# A nanobody against an OmpR family response regulator

The starting design is a nanobody modelled against a DNA-binding response regulator of the OmpR family, where it lies across acidic helices and their adjoining loops.

Target sequence: MRKTVLVVEDEFLIAMDLKLLLERHGWWVLGPAASVEEALALMDEELPAVAILDVTLRDGTVSLVAEALRAEDIPFVVASAYDKPEHVGGEILAGAPNVGKPTDQRLLLAALEQAIYRMNGTSLPLDP

Starting nanobody: QGQLVESGGGLVQPGGSLRLSCADAGDTNSRRRMAWYRQAPGKERELVARISYLGRTKYADFVKGRFTISRDNAKSTLYLQMNSLKPEDTAMYYCARRVPRGLSGNAYYWGQGTRVTVSA

Numbering runs sequentially along each chain and follows no antibody scheme. In the binder's CDR1, Arg32 pairs with target Asp73, while Arg33 reaches Met43, Leu47 and Glu72. In CDR2, Arg56 and Lys58 form salt bridges to a cluster of target Glu37, Asp44 and Glu45. From CDR3, Arg98 lies against target Leu47 and pairs with Glu72.

All structures and effects on binding here are computed estimates, plausible but unmeasured. Each variant is built from and compared with the reference, the best design up to that point.

## CDR1 and CDR3 beside the target's loops

Together, p.Arg32Gly and p.Ser104Gly rank better, and this variant becomes the reference. Binder position 32 gives up its salt bridge to target Asp73, while position 104, previously without a steady contact, grazes Leu47, Pro48 and Ala49. Binder Arg31 now rests on target Ala71, and Arg33 pairs with Glu72. Glycine may let the loops settle more comfortably, but neither replacement can be credited alone.

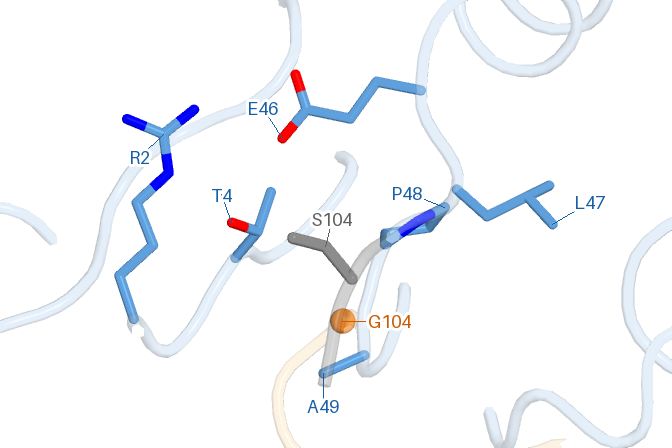
The p.Ser104Gly site near target Leu47, Pro48 and Ala49, with the old side chain gray, the new residue orange and target residues blue. Throughout, dashed lines are the polar contacts of just the one model drawn; the text follows the consensus of the predictions, so the two can differ.

## CDR2 along the helices

The variant with p.Arg50Trp and p.Tyr53Arg ranks worse. Binder Arg50 donates a hydrogen bond to the backbone of target Asp44, whereas tryptophan only lies against that residue. Either side chain at position 53 covers target Ala71. The lost bond and the loss of charge beside an acidic patch may matter, although the two replacements are not separated.

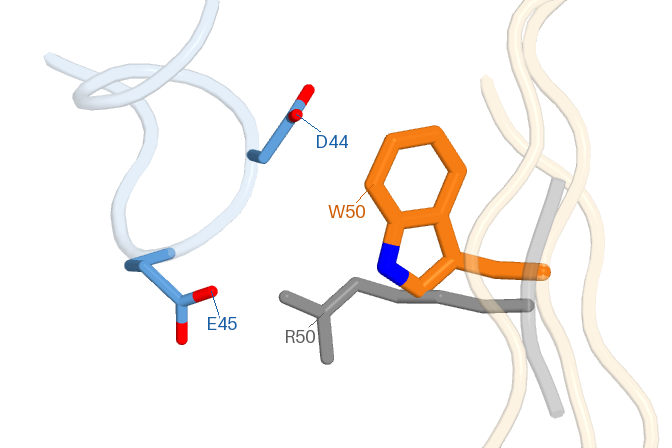
The p.Arg50Trp replacement beside target Asp44 and Glu45.

With p.Leu54Glu, predicted affinity decreases. In the reference, binder Leu54 rests against target Glu67 and Ala68. Glutamate hardly reaches them, and binder Tyr53 loses its contact with Ala71. A carboxylate is probably unwelcome so near Glu67.

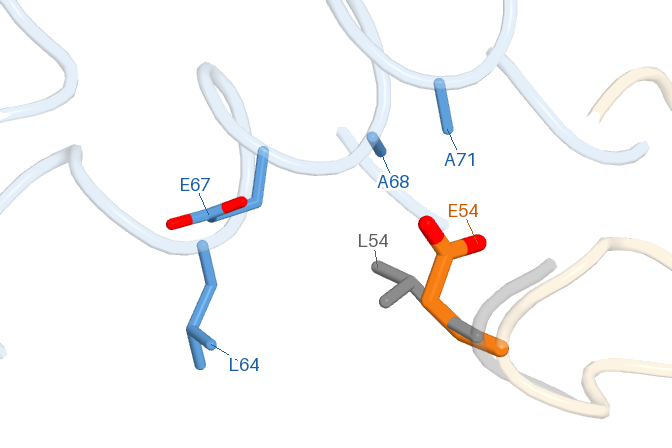
The p.Leu54Glu replacement facing target Leu64, Glu67, Ala68 and Ala71.

Combining p.Ser52Gly and p.Tyr53Gly is predicted to be harmless, though it brings no gain and is not kept. Binder position 52 goes from no steady contact to brushing target Glu72. Position 53 trades ring packing on Ala71 for a backbone hydrogen bond to Glu72, which loses its salt bridge to binder Arg33. These changes may offset one another.

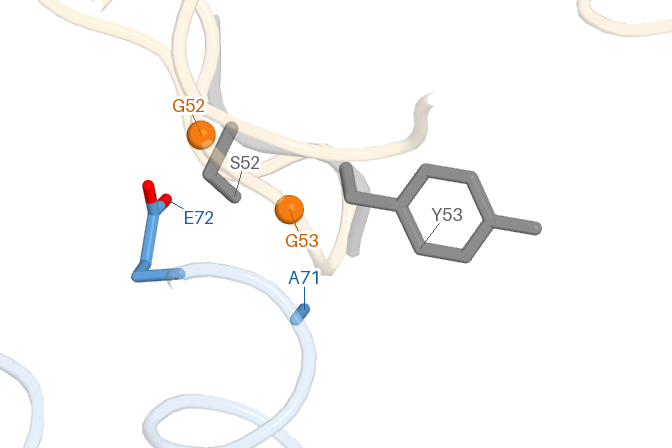
The p.Ser52Gly and p.Tyr53Gly replacements near target Ala71 and Glu72.

## CDR1 near target Asp73

The replacement p.Gly32Glu is predicted to destabilize the complex. Where glycine only skims target Ala71 and Glu72, glutamate brings a negative charge close to Asp73. Repulsion is the likely cost, and Gly32 stays.

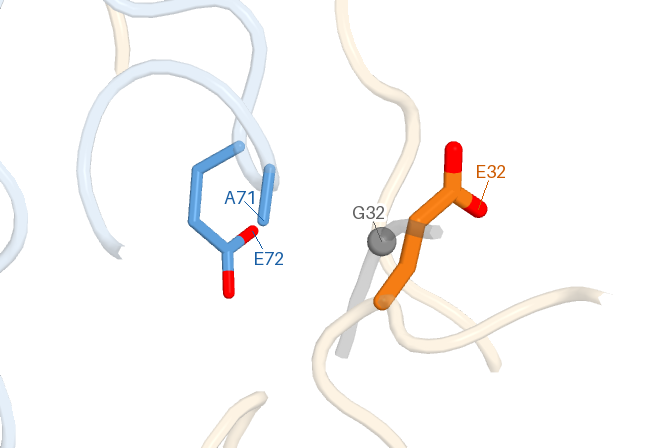
The p.Gly32Glu replacement beside target Ala71 and Glu72.

## CDR3 and the rim of CDR1

The ranking is about the same with p.Leu103Phe. Binder Leu103 lies on target Met1 and Lys3, and the larger ring also reaches Ile116 and Asn120. The wider contact brings no evident benefit, so leucine remains.

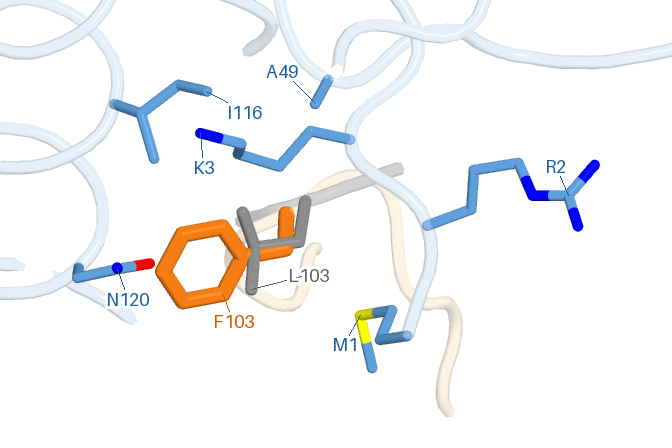
The p.Leu103Phe replacement among target Met1, Lys3, Ile116 and Asn120.

Predicted affinity hardly moves with p.Asn106Arg. Arginine turns a glancing contact with target Leu47 into close packing, but binder Arg33 leaves Leu47 and shifts its hydrogen bond from the backbone of Met43 to that of Asp44. This looks like an exchange of contacts, and the reference stands.

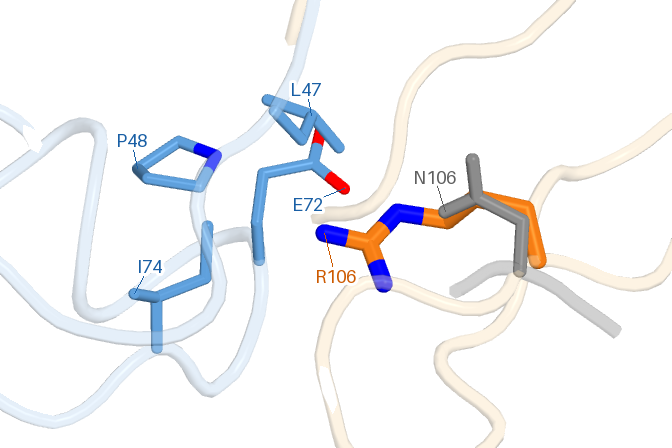
The p.Asn106Arg replacement near target Leu47, Pro48, Glu72 and Ile74.

The pair p.Arg31Phe and p.Tyr109Phe ranks level with the reference and is not adopted. Binder Phe31 covers target Ala71 as arginine does, and neither residue at position 109 holds a steady contact. Binder Arg33 loses its salt bridge to target Glu72 with no apparent net penalty.

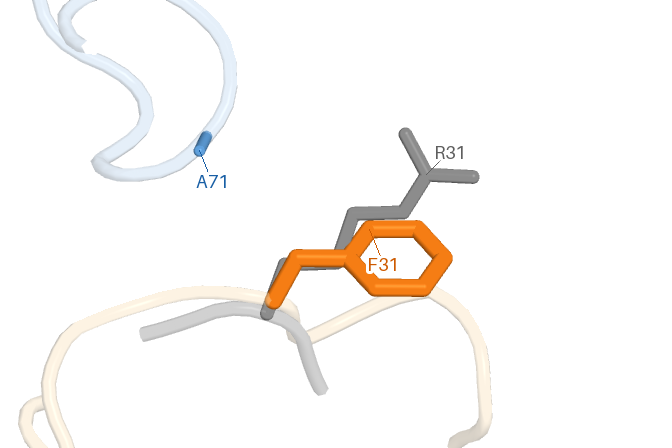
The p.Arg31Phe replacement beside target Ala71.

On its own, p.Gly105Ser is predicted to be neutral. Both residues merely brush target Met1, and a new contact between binder Leu103 and target Ala49 makes no visible difference to the ranking. Glycine is retained.

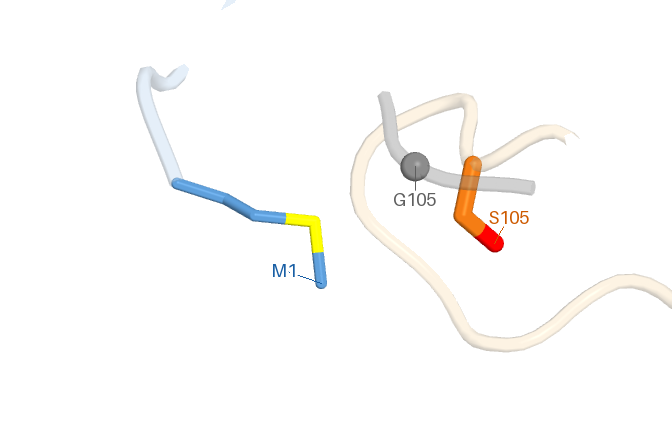
The p.Gly105Ser replacement near target Met1.

A variant carrying p.Arg98Leu and p.Tyr109Phe ranks worse. Binder Arg98 contacts target Leu47 and holds Glu72 by both a salt bridge and a hydrogen bond to its backbone, whereas leucine scarcely reaches Glu72. Position 109 again has no steady contact. Since p.Tyr109Phe also occurs in a neutral variant, losing the arginine is the likelier cause.

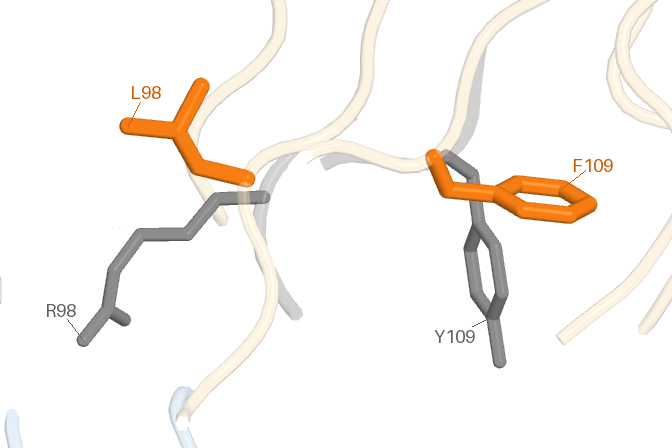
The p.Arg98Leu and p.Tyr109Phe replacements, with the old binder laid onto the new pose and no target residue near enough to draw.

## The CDR2 and CDR3 flanks

Introducing p.Leu54His leaves predicted affinity essentially unchanged, and Leu54 stays. Histidine keeps the contact with target Glu67 but not that with Ala68. Set beside the glutamate variant, this suggests that the site tolerates some polarity more readily than negative charge.

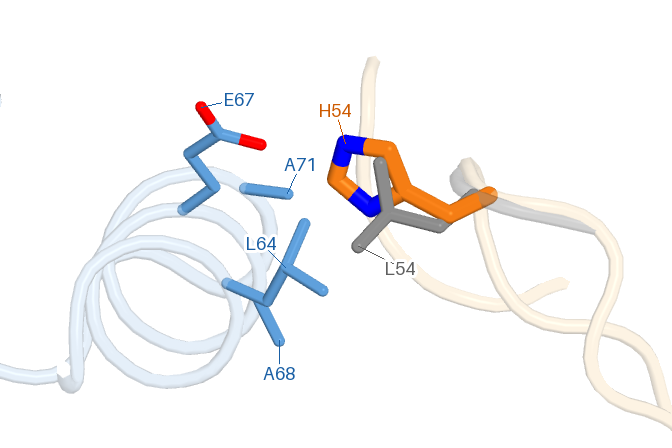
The p.Leu54His replacement facing target Leu64, Glu67, Ala68 and Ala71.

The p.Leu103Gly variant ranks about even with the reference and is set aside. Packing against target Met1 and Lys3 gives way to faint contacts. With glycine, leucine and phenylalanine all ranking alike, this side chain appears to contribute little.

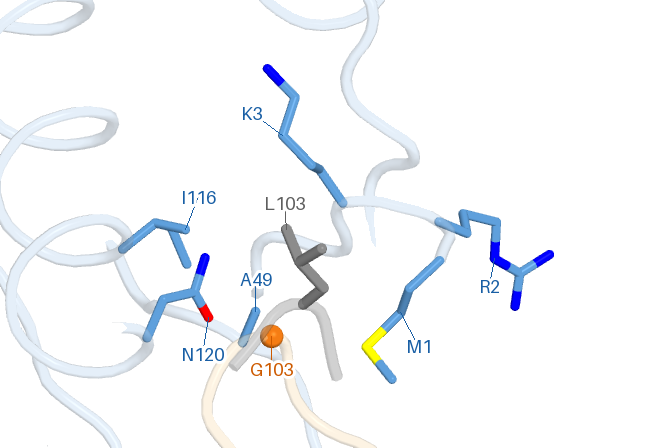
The p.Leu103Gly replacement near target Met1, Lys3, Ala49 and Ile116.

For p.Lys58Arg, the prediction is neither helpful nor harmful. Both side chains form a salt bridge with target Glu45, so either cation seems to serve, and lysine is kept.

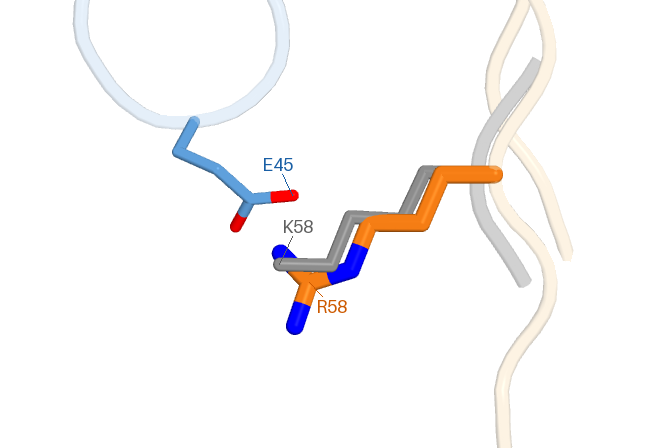
The p.Lys58Arg replacement opposite target Glu45.

## Around target Met43, Leu47 and Glu72

With p.Arg33Leu, predicted affinity increases greatly, and the variant becomes the reference. Binder Arg33 hydrogen-bonds to the backbone of target Met43, lies against Leu47 and pairs with Glu72. Leucine gives up these contacts and rests on Asp44, while its own backbone keeps the hydrogen bond to Glu72.

The neighbours rearrange as well. Binder Arg98 exchanges its hydrogen bond to the Glu72 backbone for one to the Met43 backbone, keeping its salt bridge. Binder Arg50 gains packing on Asp44 and a salt bridge to Glu45, while Pro100 leaves Asp73. A plausible reading is that Arg33 and Arg98 compete for the same partners, and that a smaller, neutral side chain relieves both crowding and repulsion.

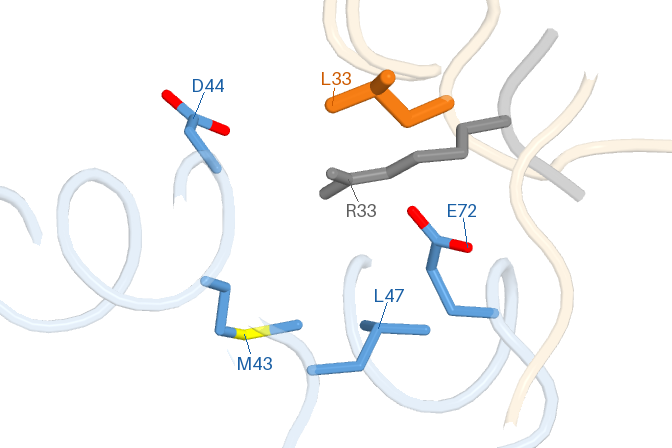
The p.Arg33Leu replacement among target Met43, Asp44, Leu47 and Glu72.

Restoring two starting residues, through p.Gly32Arg and p.Gly104Ser, is predicted to be harmful. In place of the glycines' light contacts, binder Arg32 lies on target Glu72 and pairs with Asp73, and Ser104 hydrogen-bonds to Thr4 and the backbone of Arg2. However, binder Leu103 loses its packing on Lys3 and moves its backbone hydrogen bond from Thr4 to Ala49, and Leu54 leaves Glu67. The added polar bonds may come at the expense of loop fit. Both glycines stay, with their separate contributions unresolved.

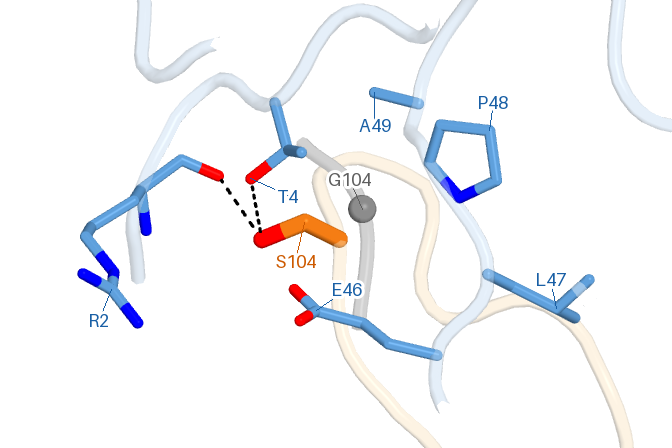
The p.Gly104Ser replacement near target Arg2, Thr4, Leu47 and Ala49.

The p.Arg98Phe variant ranks far worse. In the reference, binder Arg98 bonds to the backbones of target Met43 and Asp44, lies on Leu47 and pairs with Glu72. The variant yields no reliable binding pose, so its contacts cannot be described. Phenylalanine offers neither charge nor side-chain hydrogen bonds, which probably explains the result and agrees with the variant containing p.Arg98Leu.

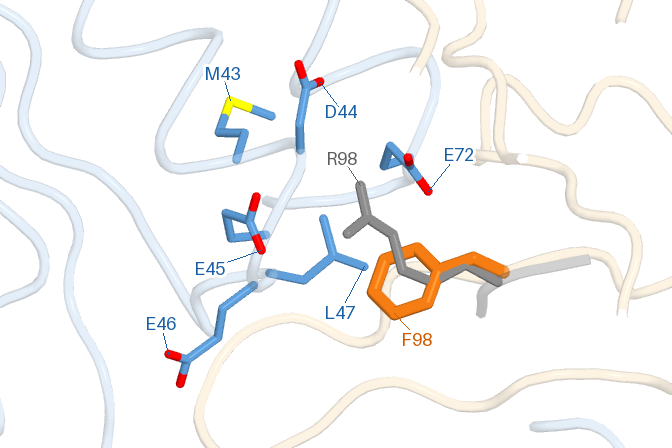
The p.Arg98Phe variant laid onto the reference pose, near target Met43, Asp44, Leu47 and Glu72.

## The interface as a whole

The best design carries p.Arg32Gly, p.Arg33Leu and p.Ser104Gly. It ranks far better than the start, and its interface is predicted with confidence.

Final nanobody: QGQLVESGGGLVQPGGSLRLSCADAGDTNSRGLMAWYRQAPGKERELVARISYLGRTKYADFVKGRFTISRDNAKSTLYLQMNSLKPEDTAMYYCARRVPRGLGGNAYYWGQGTRVTVSA

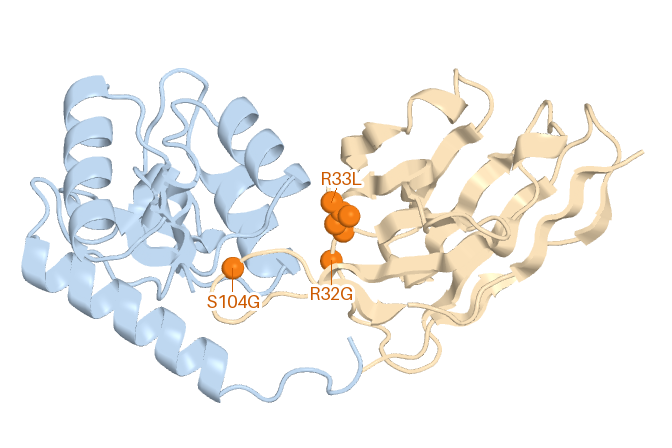
The whole final complex, with the target pale blue, the binder pale orange and the side chains that differ from the start as orange spheres.

The predictions favor a binder anchored by Arg98, which links the target's Met43–Asp44 backbone to Glu72, with leucine rather than a second arginine nearby at position 33. In CDR2, Arg50, Arg56 and Lys58 meet the acidic cluster of target Glu37, Asp44 and Glu45. Arginine serves equally well at position 58, while Arg56 is untested and Arg50 is never replaced alone. Glycines at binder positions 32 and 104 are favored as a pair, and position 54 accepts leucine or histidine.

Binder positions 31, 103, 105 and 106 tolerate the replacements tried, but extra bulk there earns nothing. The predictions argue against glutamate at position 32 or 54, where the target is already acidic, and against a hydrophobic substitute for Arg98.